# Nanobody mutations against a bacterial XRE family transcriptional regulator

Target sequence: MKKTIPGWDDTRITSSSGNIFVDLGFDEAEAQIMAMRVELMVSIEKHIAAQGWTQAEAAKRLGITQPRVSKLKKGAWDEFSVDMLLTLAARAGLHPELRLAA

Starting nanobody (numbered sequentially, not by an antibody scheme): EVQLLESGGGEVQPGGSLRLSCAASGFTLSDYWMSWYRQAPGKQREWVSTIFHGGRTRYAESVKGRFTISRDNAKNTLYLQMSSLRAEDTAVYYCAKIVFDRDDGEFILDSWGQGTLVTVKP

Folding the sequences together gives this model.
């Protein structure tokens, strides 16, 4: 499938810091928030899978449309605010906590 | 079958403009992060620009203000409008599909095209 190009063996898009958004040119403060959005989306998606919910069932429980559930599952972080993701996590039965590390 | 086909490269004078296209097939372009990367001979792959699911865009500092990434979802085609071109922009430009690995919460570079050569003459 993929063309062999010198230097393209590593297909993971990670930085030494582990925050892809820094590599994409977001400042460090924004990048932290964006990484949190992704973490929240992963947690919600894993919970949906663990519950065995269909997409329609997930939509009802989360209070969003089925196309929105699809976007969530595809990692469309820029279509969900942190506030929305926390709300979705709570509706799903997760218990989000805010922690600040120094 | 996922395919990405870049076109629009060529030779241009400094200060000139080019528009690159990337025709996508086998997937819906707006469902993924789509990126342009470039690679000059003997150099590492360099990220140029990304357009996200919702249409937000980001640019490498070296091209900011000169390049514009866009997409036409009806044509399933990604574009890179390049202006104020400089010698350091000479490279093969690649269109890339980036996918979300739900298990690890990571984005990976899933597919890329054959590339299109941009040469900015001195």
């Amino acid at each position: 499938m993929k063309k062999t190009i010198p230097g393209w063996d590593d297909t993971r898009i990670t930085s030494s810091s582990g925050n892809i958004f820094v590599d994409l040119g977001f400042d460090e403060a924004e990048a932290q928030i964006m990484a949190m959005r992704v973490e929240l989306m992963v947690s919600i998606e894993k919970h949906i899978a663990a519950q065995g919910w269909t997409q329609a069932e997930a939509a009802k429980r989360l209070g969003i449309t089925q196309p929105r559930v699809s976007k969530l599952k595809k990692g469309a972080w820029d279509e969900f605010s942190v506030d929305m993701l926390l709300t979705l996590a709570a509706r799903a039965g997760l218990h989000p906590e805010l922690r600040l590390a120094a | 079958e996922v395919q990405l086909l870049e076109s629009g490269g060529g030779e241009v004078q400094p200060g000139g403009s080019l528009r690159l296209s990337c025709a996508a097939s086998g997937f819906t372009l707006s469902d993924y992060w789509m990126s342009w990367y470039r690679q000059a001979p003997g150099k590492q792959r360099e990220w140029v620009s990304t357009i996200f699911h919702g249409g937000r865009t980001r640019y490498a500092e070296s091209v900011k203000g000169r390049f514009t990434i866009s997409r036409d979802n009806a044509k399933n085609t990604l574009y890179l409008q390049m202006s104020s071109l400089r010698a350091e922009d000479t490279a093969v430009y690649y269109c890339a599909k980036i996918v979300f690995d739900r298990d690890d919460g990571e984005f990976i570079l899933d597919s890329w095209g054959q590339g299109t050569l941009v040469t900015v003459k001195p």

None of these binders was made or assayed; all structures and binding effects are computed predictions.

## Step 1

Q: What is the predicted verdict on I to Q at position 108, in the binder's CDR3?

A: Neutral. Isoleucine lies against target T11 and R12, and glutamine keeps only the R12 contact, which suggests that this side chain's packing on T11 is worth little. The starting design remains the incumbent, meaning the best so far.

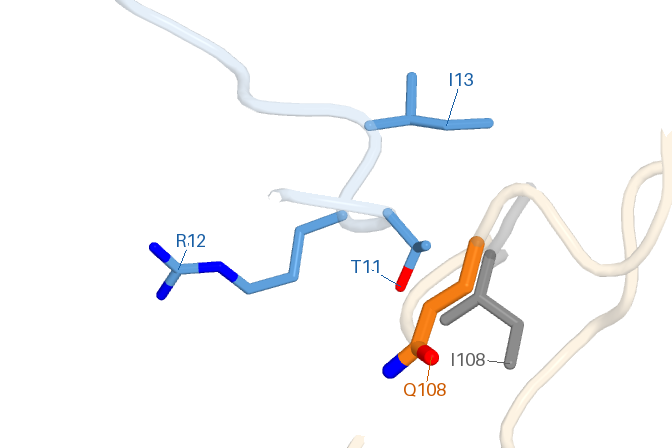
I to Q at position 108, with the old side chain gray, the new one orange, and target T11, R12 and I13 blue. Throughout, dashed lines are the polar contacts of just the one model drawn; the text goes by what most predictions agree on, which may be fewer bonds.

## Step 2

Q: Should I expect R to F at position 58, in CDR2, to boost binding?

A: No, expect a decline. Arginine rests against target F26. An aromatic partner might seem a good match for that ring, but the new phenylalanine cannot be placed reliably, so the contacts offer no explanation. The incumbent keeps R58.

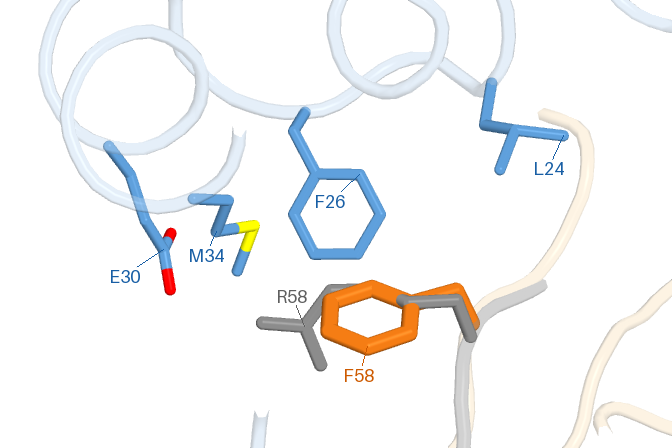
R to F at position 58, with target L24, F26, E30 and M34.

## Step 3

Q: What is F to L at position 107, in CDR3, predicted to do to binding?

A: Likely nothing. Leucine preserves the backbone hydrogen bond with target I13 and the packing on target I20, and adds packing on I13. Elsewhere, binder F100 loses target V42 and binder I108 loses target R12. Either hydrophobic side chain seems adequate, and F107 stays.

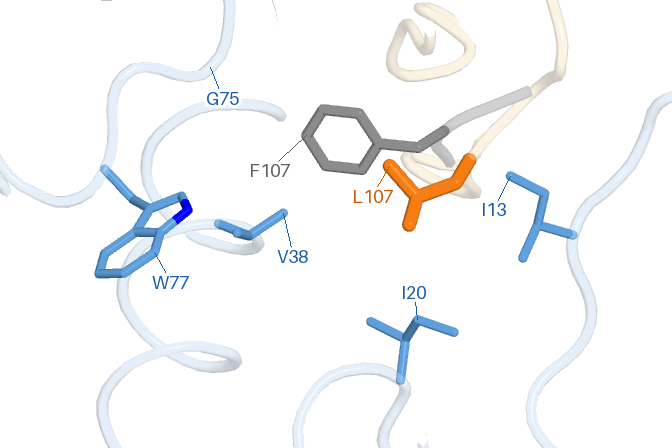
F to L at position 107, with target I13, I20 and V38.

## Step 4

Q: Judge I to R at position 98, in CDR3: does predicted binding drop?

A: No, it holds steady. Isoleucine packs against target I13, whereas arginine only grazes target I20. Binder Q39 and R45 also lose their hydrogen bonds to target P6, W8 and D10. The contacts do not explain why these losses are tolerated. The mutation is not kept.

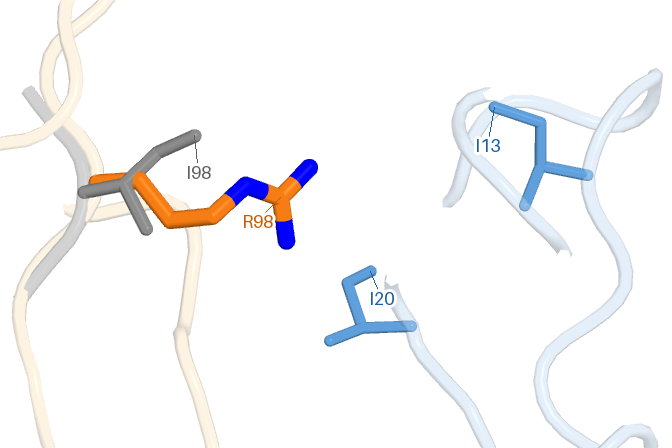
I to R at position 98, with target I13 and I20.

## Step 5

Q: Classify the modelled effect on affinity of I to W at position 108: enhancing, neutral or detrimental?

A: Neutral. Tryptophan touches target T11 and R12 just as isoleucine does, so the larger ring finds no new partner. A salt bridge appears elsewhere, between binder R58 and target E30, without a clear net benefit. The incumbent stands.

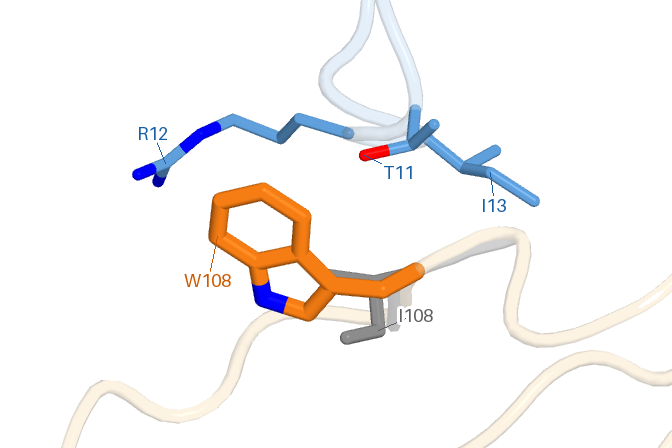
I to W at position 108, with target T11, R12 and I13.

## Step 6

Q: What is the computed verdict on I to R at position 108?

A: Neutral. Packing on target T11 and R12 gives way to a positive charge near the likewise positive R12. Backbone hydrogen bonds from binder F107 to target I13 and from binder D110 to target K2 also disappear. Although I108 stays, three very different replacements now suggest a permissive position.

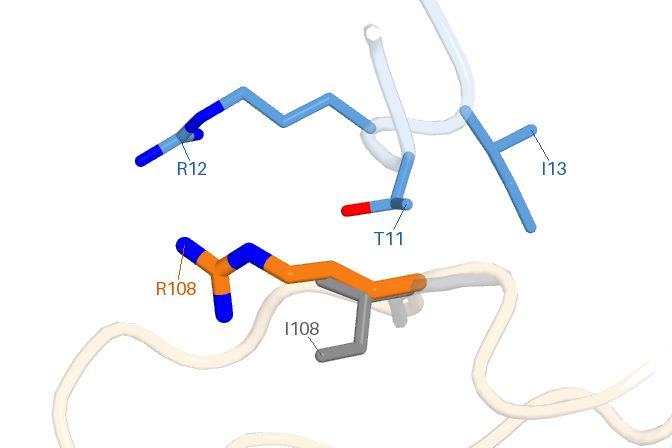
I to R at position 108, with target T11, R12 and I13.

## Step 7

Q: Should I expect stronger binding from R to E at position 102, in CDR3?

A: No, expect no change. Arginine forms a salt bridge with target E45 but sits near the positive target K73. Glutamate still packs on E45, now as a like charge. Each residue has one unfavorable neighbor, which may be why neither is preferred. R102 is retained.

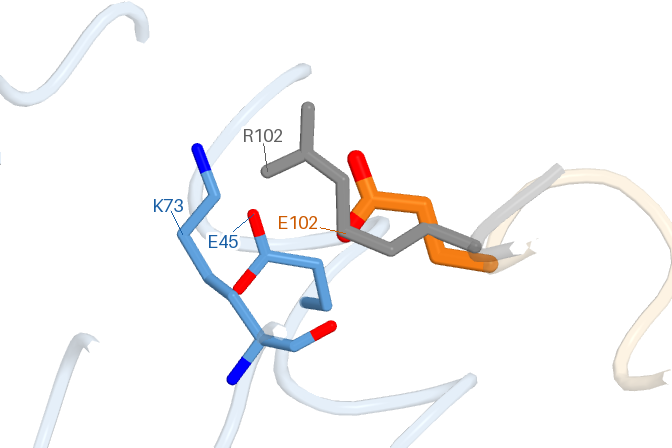
R to E at position 102, with target E45 and K73.

## Step 8

Q: What is D to Q at position 31, in CDR1, expected to do to binding?

A: Likely nothing. Aspartate packs against target K74 and pairs with its charge, while neutral glutamine hardly reaches it. Binder D110 also loses its backbone hydrogen bond to target K2. The salt bridge seems dispensable, as is common where water competes for the charges. D31 stays.

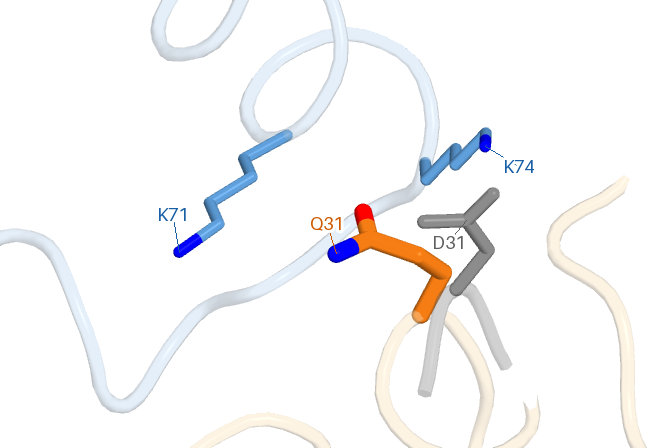
D to Q at position 31, with target K71 and K74.

## Step 9

Q: Judge R to T at position 56, in CDR2: does modelled binding drop?

A: No, it climbs. Arginine sits near another positive charge, target R37. Threonine instead packs against target D78 and hydrogen bonds to it through both backbone and side chain. The gain plausibly comes from removing repulsion while offering a hydroxyl to a carboxylate. This design becomes the incumbent.

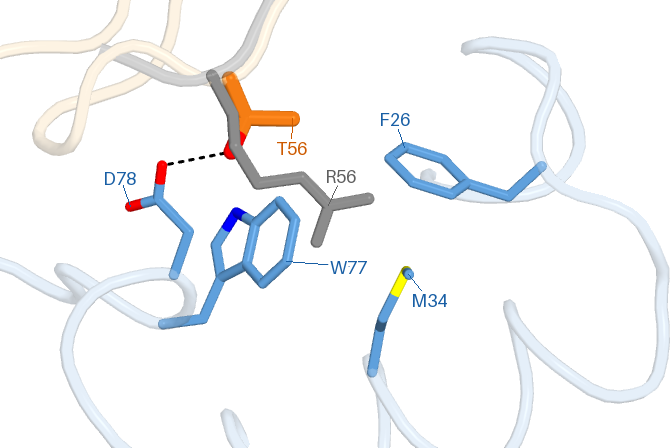
R to T at position 56, with target F26, W77 and D78.

## Step 10

Q: Classify L to V at position 109, in CDR3: is its predicted effect on affinity enhancing, neutral or detrimental?

A: Detrimental. Leucine contacts target W8, T11 and I13, and its backbone pairs with that of T11. Valine touches only target I5, and binder Q39 and R45 lose their hydrogen bonds to target P6, W8 and D10. Those framework bonds also vanish in step 4 at no clear cost, so the loss of leucine's reach and backbone pairing is the likelier cause. L109 stays.

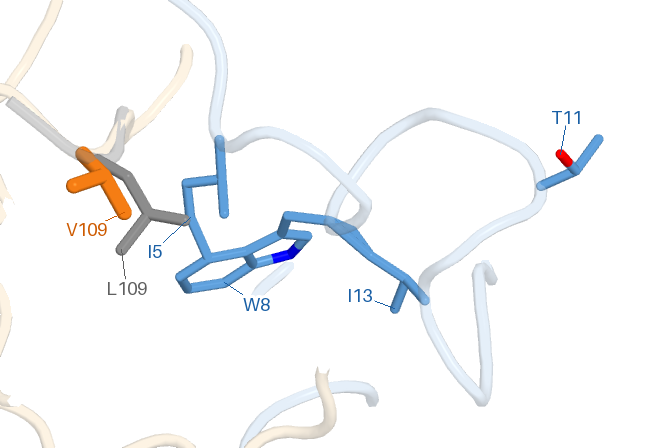
L to V at position 109, with target I5, W8, T11 and I13.

## Step 11

Q: What is the predicted verdict on F to M at position 100, in CDR3?

A: Beneficial. Phenylalanine touches target V38, V42, K74 and G75, and methionine keeps just V42 and G75. However, binder T56 gains packing on target F26 and W77, and binder D103 gains a backbone hydrogen bond to target K46. A flexible hydrophobic chain may let the surrounding interface settle better than a rigid ring does. M100 joins T56 in the incumbent.

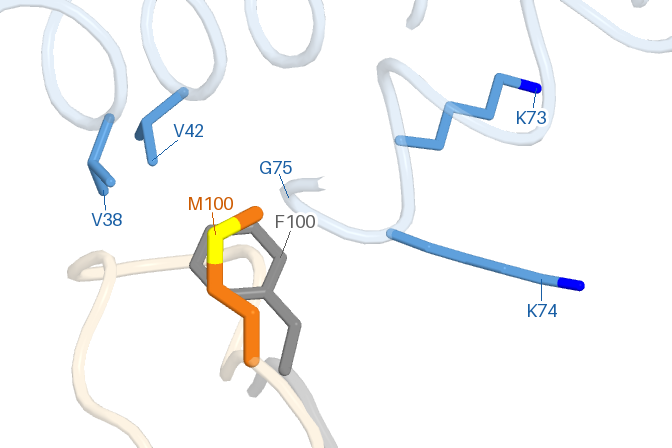
F to M at position 100, with target V38, V42, K74 and G75.

## Step 12

Q: On this incumbent, should I expect R to F at position 58 to boost binding?

A: No, expect a decline again. Arginine now has a salt bridge with target E30 as well as packing on target F26. Phenylalanine trades the bridge for a spread across target L24, G25 and F26. Although binder H53 gains target G75, binder W33 loses target F21 and W77, and binder F52 loses L24. The added ring may disturb the existing aromatic packing, and the mutation is dropped.

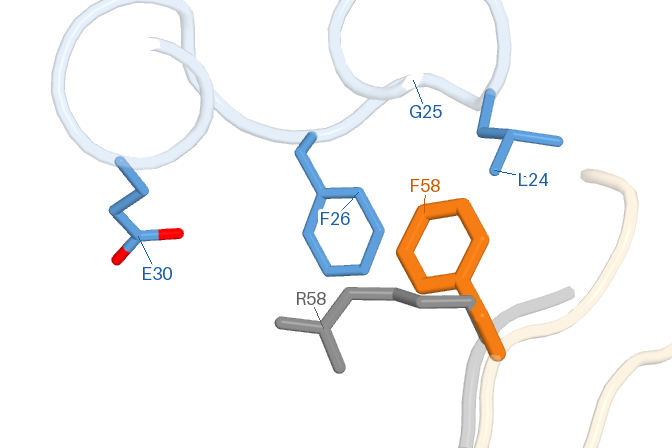
R to F at position 58, with target L24, G25, F26 and E30.

## Step 13

Q: What is Y to Q at position 32, in CDR1, predicted to do to binding?

A: Likely diminish it. Tyrosine only brushes target K74, and glutamine makes no consistent contact, so direct interactions explain little. The ring may instead support the shape of CDR1. The incumbent keeps Y32.

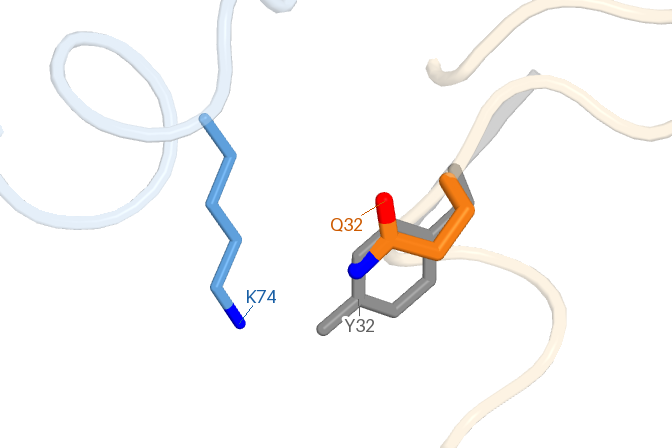
Y to Q at position 32, with target K74.

## Step 14

Q: Judge W to I at position 33, in CDR1: does computed binding drop?

A: Yes, it drops sharply. Tryptophan spans a hydrophobic patch of target I20, F21, L24 and W77. Isoleucine only skims W77, and binder T56 loses that residue too. New contacts from binder F107 to target F21 and binder I108 to target R12 do not compensate. Hydrophobicity without enough size seems insufficient, and W33 stays.

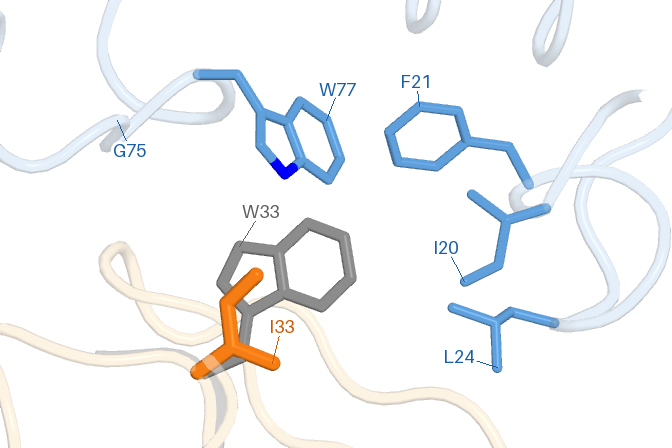
W to I at position 33, with target I20, F21, L24 and W77.

## Step 15

Q: Classify the expected effect on affinity of W to V at position 33: enhancing, neutral or detrimental?

A: Strongly detrimental. Valine has no lasting contact with the patch that tryptophan covers, and binder T56 loses its packing on target W77 and its hydrogen bonds to target D78. Binder H53, M100 and F107 gain contacts with target G75, V38 and F21, respectively, but apparently cannot replace the broad indole ring. The incumbent is unchanged.

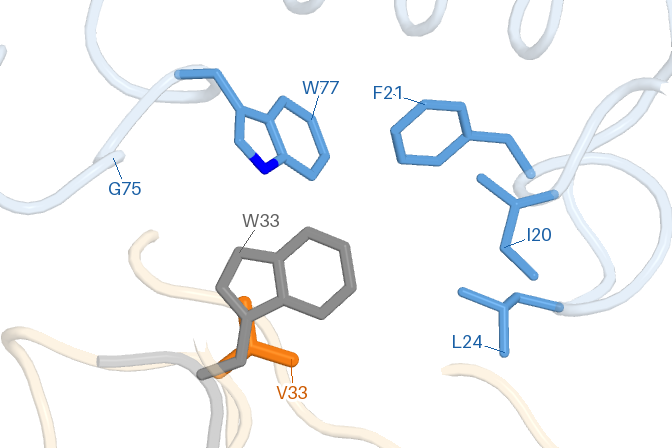
W to V at position 33, with target I20, F21, L24 and W77.

## Step 16

Q: What is the modelled verdict on D to E at position 103, in CDR3?

A: Neutral. Both residues hydrogen bond to target K46 through their backbone, so side chain length probably matters little. Binder R58 loses its salt bridge with target E30 at no evident cost. D103 is retained.

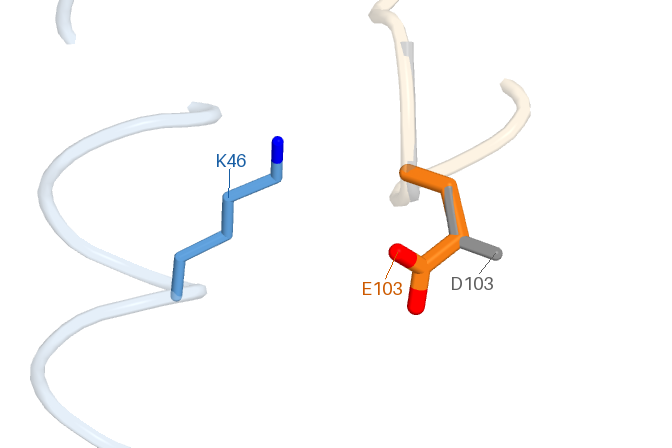
D to E at position 103, with target K46.

## Step 17

Q: With binder T56 and M100 in place, should I expect R to E at position 102 to boost binding?

A: No, expect no change. Arginine now packs on target K73 and hydrogen bonds to its backbone, despite their like charges. Glutamate gives up those contacts and lies near the negative target E45. Either charge again seems a compromise, and R102 stays.

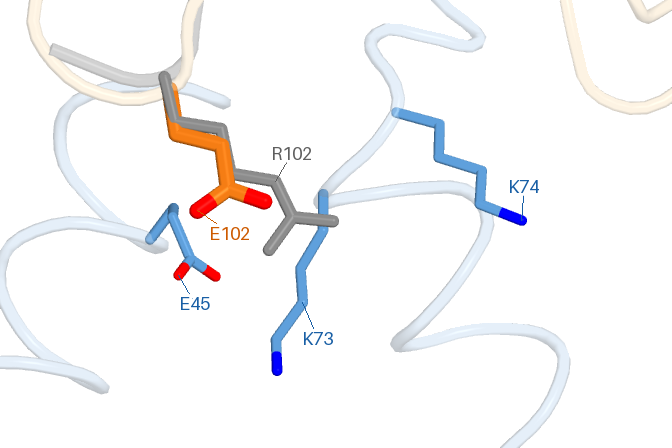
R to E at position 102, with target E45, K73 and K74.

## Step 18

Q: What is R to Q at position 58 predicted to do to binding?

A: Likely enhance it. Glutamine gives up the salt bridge with target E30, keeps the packing on target F26 and adds target L24. A modest, uncharged side chain may fit beside this hydrophobic patch more easily than long arginine or bulky phenylalanine. Q58 enters the incumbent.

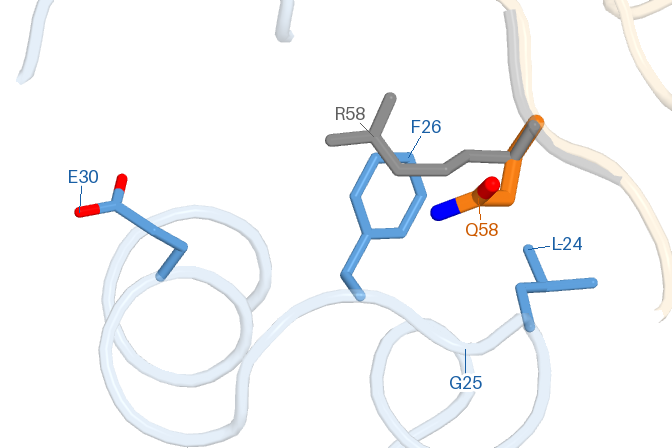
R to Q at position 58, with target L24, F26 and E30.

## Step 19

Q: Judge Q to G at position 58: does predicted binding drop?

A: No, it holds steady. Packing on target L24 and F26 fades to a light touch. Binder W33, R45 and W47 gain contacts with target G75, R12 and I13, respectively, while binder S30 and D31 lose polar links to target K71, and binder H53 loses one to target K74. Since glycine does about as well, glutamine's advantage may lie mostly in removing arginine without adding a ring. Q58 stays.

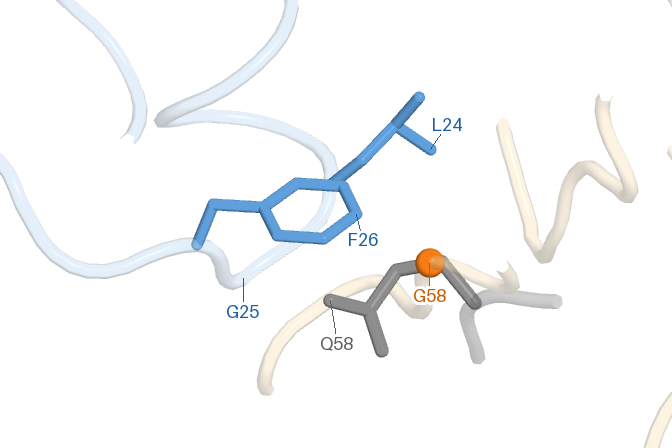
Q to G at position 58, with target L24, G25 and F26.

## The resulting design

The best design overall: EVQLLESGGGEVQPGGSLRLSCAASGFTLSDYWMSWYRQAPGKQREWVSTIFHGGTTQYAESVKGRFTISRDNAKNTLYLQMSSLRAEDTAVYYCAKIVMDRDDGEFILDSWGQGTLVTVKP

It carries R to T at position 56, R to Q at position 58 and F to M at position 100. It is predicted to bind far better than the starting nanobody, and its interface is modelled with confidence.

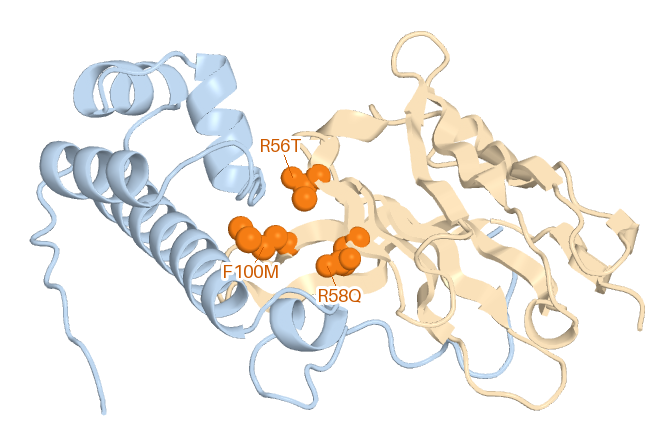
The whole final complex, with the target pale blue, the binder pale orange and the side chains that differ from the start as orange spheres.

## What this target wants from a binder

The predictions favor two hydrophobic anchors on the binder: a broad tryptophan at 33 against target I20, F21 and W77, and a leucine at 109 whose backbone pairs with target T11. They also favor keeping tyrosine at 32, despite its scant contact. Binder F52 covers target L24, F26 and W77, and framework residues Y37, R45, Y94 and W112 surround target W8, though no mutation tests these.

Around the anchors, the predictions prefer a small hydrogen bond donor, threonine, at 56 facing target D78, a flexible methionine at 100 near target V42, and an uncharged, nonaromatic residue such as glutamine or glycine at 58. Binder positions 31, 98, 102, 103, 107 and 108 tolerate the mutations tried without improving, and the salt bridges probed seem to count for little.

The changes to avoid, by these predictions, are smaller aliphatic residues at 33 above all, then valine at 109, glutamine at 32 and phenylalanine at 58.